# Designing a minibinder against a FadR/GntR family regulator

The target is a FadR/GntR family transcriptional regulator from Alteromonadales.

Target sequence: MNRSYNAIQILELRLSVEVEMGGMAAERRTEEQMEEITKCMISMEEKGKNGEDSISEDFAFHKAIANASGNPYFVRLIEYIGSGVIPAREMITQYSNSFNNEKLLSVIQGEHRQIWRAIKNHDKSSAREAIKEHLGNSINRHIQIKEQHSAAS

Starting binder sequence: SSDFYEFFSEEEREVFEKLEEEFEGEEDPEDVVEKLLEKAGLPDNPEARELFEILAEEAKNVEDLVFLFFIMAFLLFI

All structures and binding outcomes here are computed, and confirming them would take experiments.

## Candidate 1: A48N and F69M

Predicted affinity for the A48N and F69M variant goes down. The swaps put a polar amide in binder helix 3 and trade a ring for a flexible chain in helix 4. Neither this candidate nor its parent, the starting design, can be placed reliably on the target, so contacts cannot explain the drop.

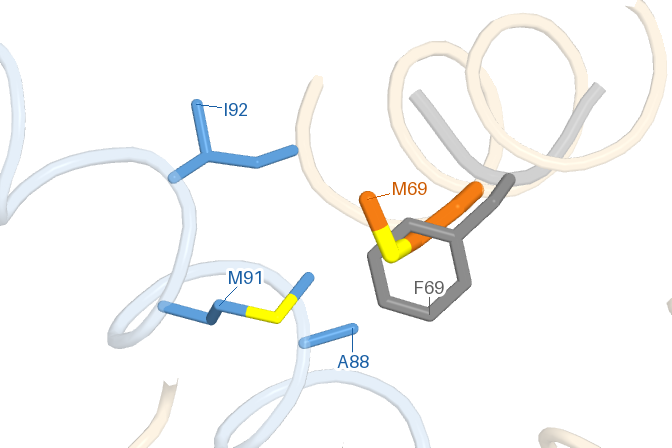
F69M near target Ala88, Met91 and Ile92, with the old side chain gray, the new one orange and target residues blue. The close-ups each come from a single predicted structure, whose polar contacts are dashed; the description keeps to bonds found in a majority of the models.

## Candidate 2: E58V

Once E58V is made, the modelled interaction is undermined. Helix 3 loses a charge and gains a beta-branched residue, which generally suits helices poorly. That may contribute, but the binding geometry remains uncertain.

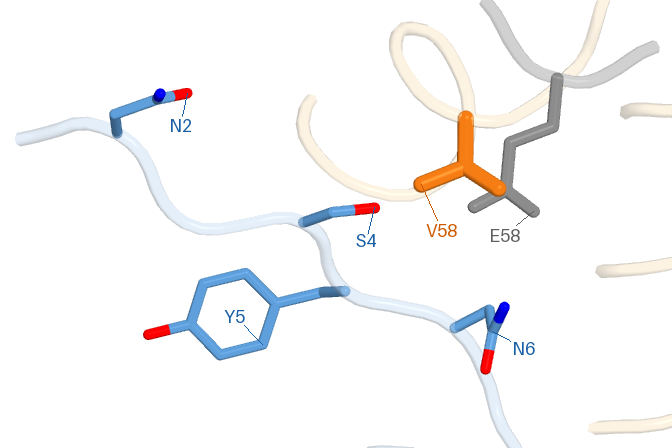
E58V with target Asn2, Ser4, Tyr5 and Asn6.

## Candidate 3: F8R

Computed affinity after F8R stands below the parent's. An aromatic residue in a binder loop becomes flexible and positively charged, with no dependable model of the complex to show why that hurts.

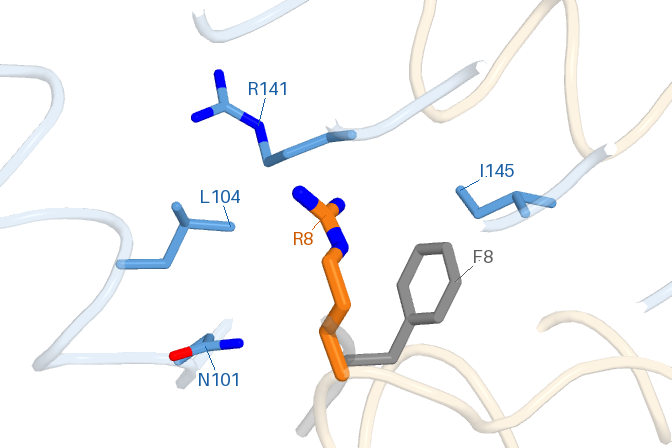
F8R with target Asn101, Leu104, Arg141 and Ile145.

## Candidate 4: A40P and L75F

Were the binder to take on A40P and L75F, the expected result would be little change in binding. Proline could disturb helix 2, while phenylalanine enlarges a hydrophobic side chain in helix 4. The swaps may be neutral or may cancel, and the docking is still unresolved. The starting design remains the parent.

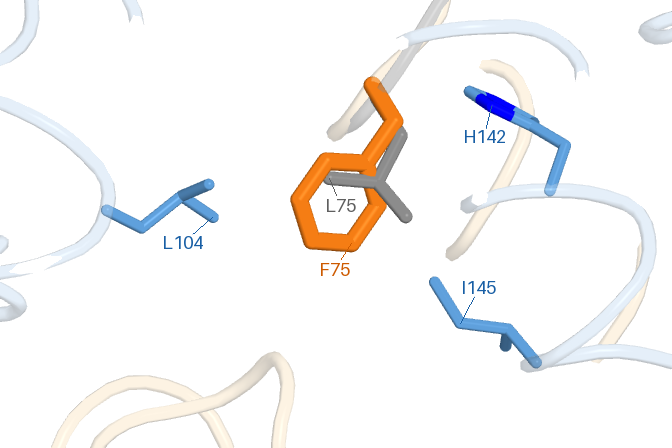
L75F with target Leu104, His142 and Ile145.

## Candidate 5: E12Q, K18E and I78Q

With E12Q, K18E and I78Q in place, the target is predicted to be engaged worse than by the parent. Helix 1 has one charge removed and another reversed, and the binder's last residue turns polar. Without a reliable placement or separate tests, no single swap can be blamed.

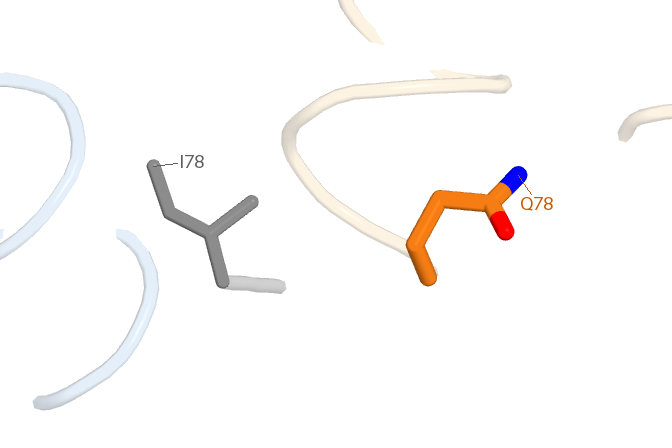
I78Q, with the old binder laid onto the new pose and no target residue near enough to draw.

## Candidate 6: E6K, F52Y and L75F

Predicted affinity for the E6K, F52Y and L75F variant goes up, and the binder now takes a defined position. In helix 3, binder Tyr52 rests against target Gly84 and hydrogen-bonds to its backbone. Glycine leaves its backbone accessible, and tyrosine has the hydroxyl that phenylalanine lacks.

Binder Phe75 sits against target Leu104, His142 and Ile145, a largely nonpolar patch suited to a ring, while binder Lys6, in a loop, makes no consistent contact. No swap is isolated, and all three pass into the new parent.

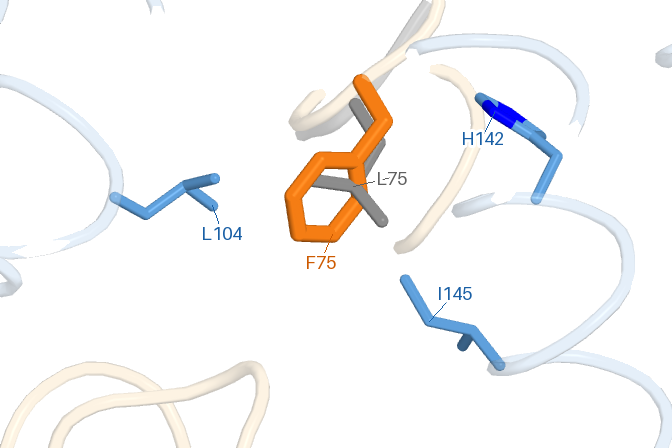
L75F among target Leu104, His142 and Ile145.

## Candidate 7: E12Q

Once E12Q is made, the modelled interaction is strengthened. Binder Glu12, in helix 1, already lies against target Phe99. Glutamine keeps that contact and adds a hydrogen bond to the Phe99 backbone, plausibly because its amide can donate a hydrogen where a carboxylate cannot.

The swap is kept. It was also part of candidate 5, so a losing combination can contain a swap that helps in another setting.

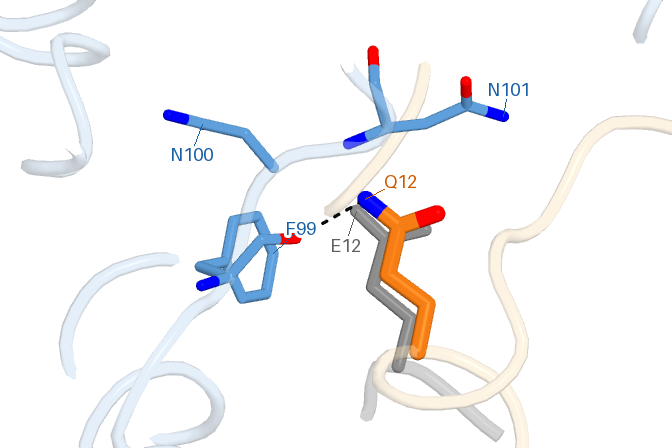
E12Q with target Phe99, Asn100 and Asn101.

## Candidate 8: L19Y and I78L

Computed affinity after L19Y and I78L stands below the parent's. In helix 1, binder Leu19 only grazes target Met91, Ile92 and Tyr95, whereas tyrosine settles on Met91. Binder Leu78 keeps isoleucine's contact with target Ile108 and its backbone hydrogen bond to target His134.

Elsewhere some packing is gained, but binder Phe77 leaves target Ile78. These mixed changes do not clearly explain the loss.

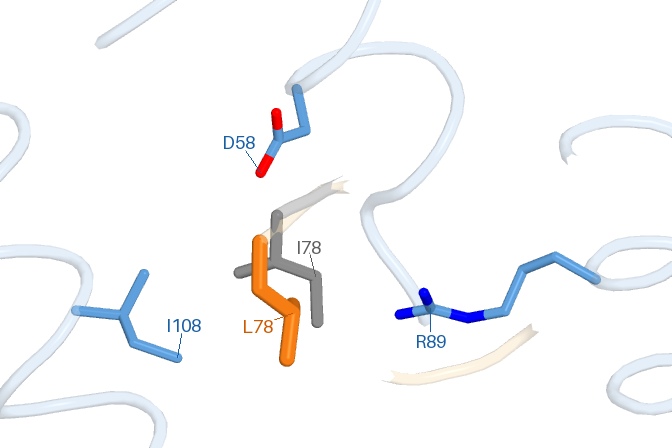
I78L with target Asp58, Arg89 and Ile108.

## Candidate 9: E58Q

Were the binder to take on E58Q, the expected result would be a loss of binding. Binder Glu58 hydrogen-bonds to the backbone of target Tyr5 and Asn6, where a helix begins. Glutamine still leans on target Tyr5 but bonds only to Asn6, and new contacts from binder Leu51 and Leu55 do not compensate.

A carboxylate probably suits the free backbone NH groups at a helix start. The same chemical swap thus has opposite predicted effects at binder positions 12 and 58.

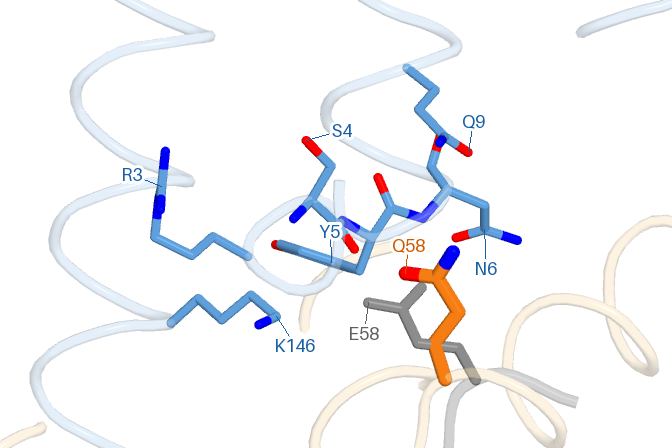
E58Q with target Ser4, Tyr5, Asn6 and their neighbours.

## Candidate 10: V15A, L68D and F74V

With V15A, L68D and F74V in place, the target is predicted to be engaged better than by the parent. In helix 1, binder Val15 touches target Ile92, Tyr95 and Ser96, whereas alanine touches Phe99. In helix 4, binder Leu68 lies against target Tyr5 and Lys146. Aspartate keeps the tyrosine contact, adds a backbone hydrogen bond to it, and pairs with the lysine in a salt bridge.

Binder Val74 gives up packing against target Arg89, but retains its backbone bond there and its contact with target Phe99. Binder Ser9 gains a hydrogen bond to the target backbone as Gln12 loses its own. The three swaps carry forward together.

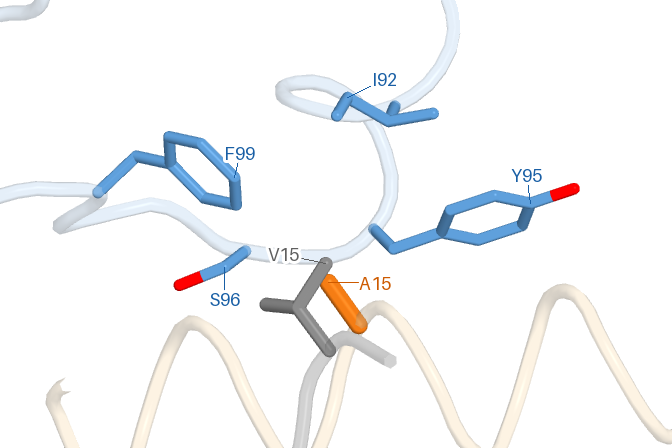
V15A with target Ile92, Tyr95, Ser96 and Phe99.

## Candidate 11: V74F

Predicted affinity for the V74F variant goes down. This reversal isolates binder position 74 and favors valine. The ring touches more of the target, adding Arg89 and Ile92, yet binder Ser9 and Glu58 lose hydrogen bonds and binder Phe70 leaves target Phe99. The extra bulk may shift how the whole binder sits.

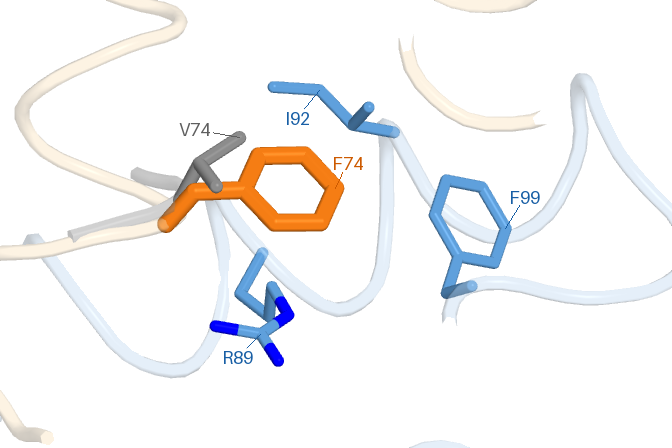
V74F with target Arg89, Ile92 and Phe99.

## Candidate 12: A48I

Once A48I is made, the modelled interaction is undermined. Binder Ala48 scarcely reaches target Gly84, while isoleucine presses on Ser83 and Gly84. Meanwhile binder Tyr52 loses its packing on Gly84, and binder Met72 and Phe77 lose target Val85. The larger side chain seems to act as a wedge.

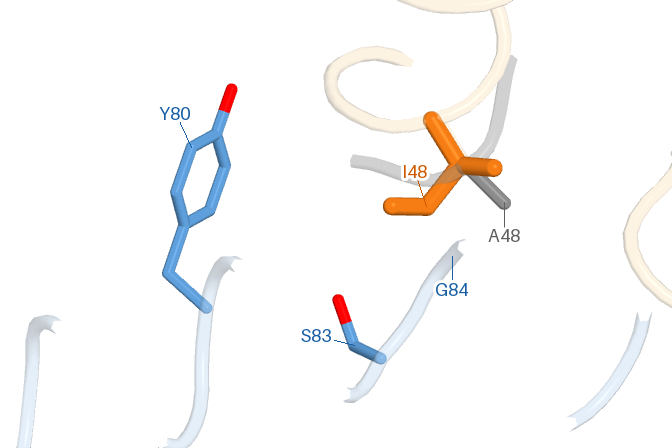
A48I with target Tyr80, Ser83 and Gly84.

## Candidate 13: E47Q, L51F and D68E

Computed affinity after E47Q, L51F and D68E stands below the parent's. In helix 3, binder residue 47 touches target Tyr80 either way, while residue 51 moves from target Gly84 to Ile10 and Tyr80, with a backbone bond to Asn6.

Binder Glu68 keeps the salt bridge but loses target Tyr5, and binder Glu58, Asp64 and Phe67 also shed contacts. The longer acid or the larger ring may fit poorly, though their effects cannot be separated.

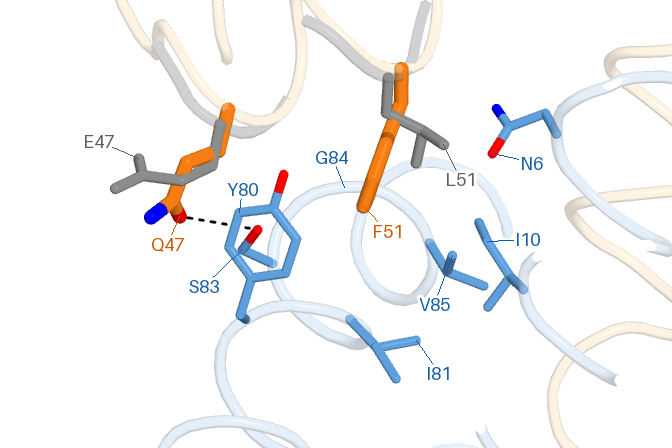
L51F and E47Q with target residues including Asn6, Ile10, Tyr80 and Gly84.

## Candidate 14: I71E and I78Q

Were the binder to take on I71E and I78Q, the expected result would be an improvement in binding. In helix 4, binder Ile71 lies against target Tyr5, Ile145 and Lys146. Glutamate still touches Ile145, and also hydrogen-bonds to target His142 and forms a salt bridge with Lys146.

Binder Gln78 preserves the contacts with target Ile108 and His134, adding a backbone bond to His112 and a hydrogen bond to Arg141. Both swaps appear to supply partners for polar target groups that isoleucine's side chain cannot satisfy. They share the credit, and both enter the parent.

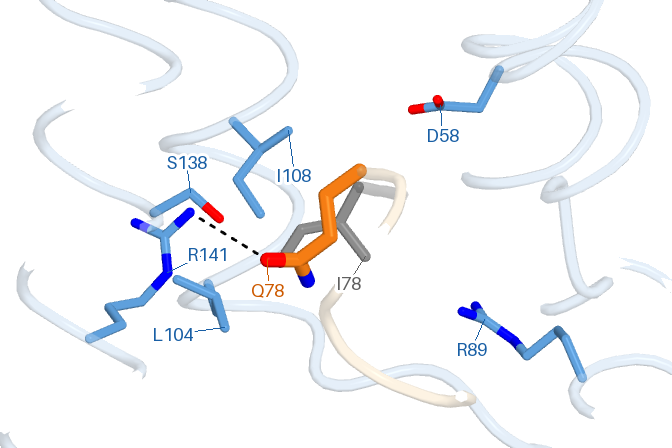
I78Q with target residues including Arg89, Ile108, Ser138 and Arg141.

## Candidate 15: Y5E and F70S

With Y5E and F70S in place, the target is predicted to be engaged far worse than by the parent. The binder's own Tyr5, in a loop, lies against target Gln148 and His149 and hydrogen-bonds to the histidine, while glutamate holds no lasting contact. In helix 4, binder Phe70 covers target Ile92 and Phe99, but serine merely brushes Ile92.

Binder Gln12 also loses its bond to target Phe99, and binder Ala15 its contact there. One or both rings probably anchor the interface.

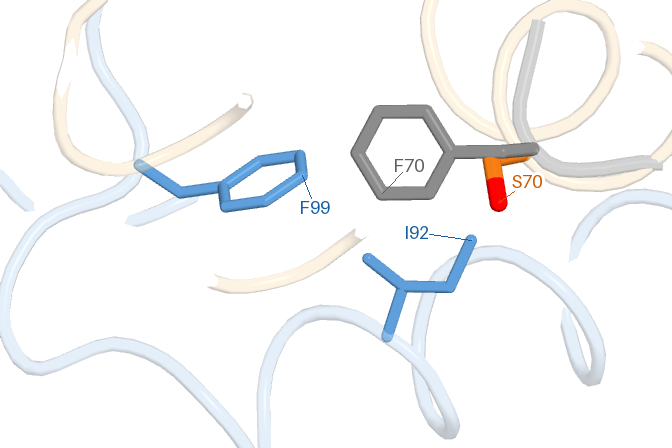
F70S with target Ile92 and Phe99.

## Candidate 16: K60R

Predicted affinity for the K60R variant stays about the same. Binder Lys60, in a loop, has no stable target partner, while arginine hydrogen-bonds to Ser153 at the target's very end. A bond to a presumably mobile terminus may be worth little. The parent keeps lysine.

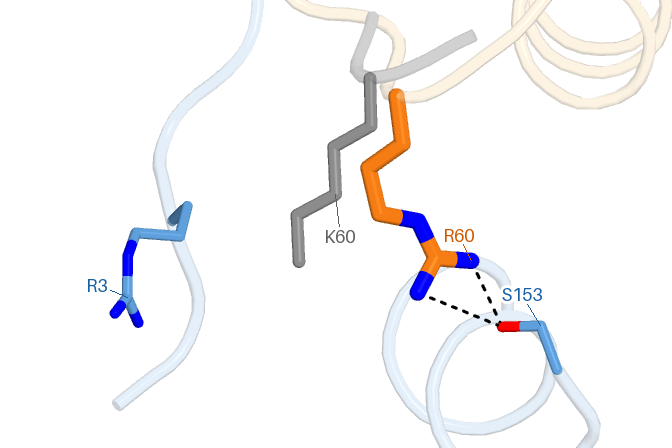
K60R with target Arg3 and Ser153.

## Candidate 17: I54A

Once I54A is made, the modelled interaction is strengthened. In helix 3, binder Ile54 rests on target Asn6, which alanine hardly reaches, so contacts alone do not explain the gain. Alanine may stabilize the helix or relieve crowding beside a polar residue. The swap is kept.

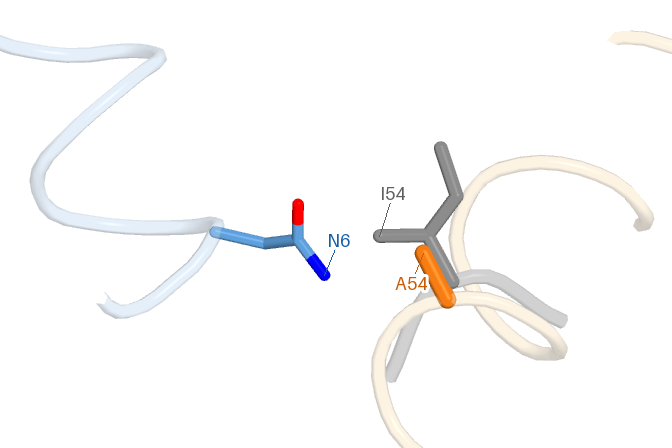
I54A with target Asn6.

## What this target wants from a binder

Candidate 17 is the best design overall, with predicted binding far better than the start's. It carries E6K, E12Q, V15A, F52Y, I54A, L68D, I71E, F74V, L75F and I78Q.

Final binder sequence: SSDFYKFFSEEQREAFEKLEEEFEGEEDPEDVVEKLLEKAGLPDNPEARELYEALAEEAKNVEDLVFDFFEMAVFLFQ

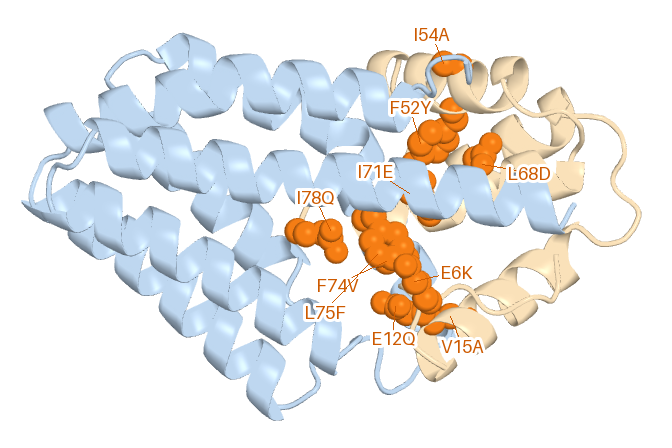
The final complex, with the target pale blue, the binder pale orange and side chains that differ from the start as orange spheres.

The predictions favor an interface built on binder helix 4 and its tail, with hydrophobic side chains on the target's nonpolar patches. Binder Phe70 meets target Ile92 and Phe99, binder Phe75 meets target His142 and Ile145, and binder Leu76 and Phe77 gather around target Val85. Binder Tyr5 adds a ring against target His149.

Around this packing, they favor matched polar groups. Acids at binder positions 58, 68 and 71 face the target's Asn6 backbone, Lys146 and His142, respectively. Binder Gln12 and Tyr52 offer donors to the target backbone at Phe99 and Gly84, and binder Gln78 bonds to target Arg141. Several of these are supported only as parts of combined swaps.

They also favor small residues at binder positions 48, 54 and 74, where larger ones touch more of the target yet fare worse. The changes to avoid are adding bulk there, removing the charge of binder Glu58, and stripping the rings from binder Tyr5 and Phe70 together.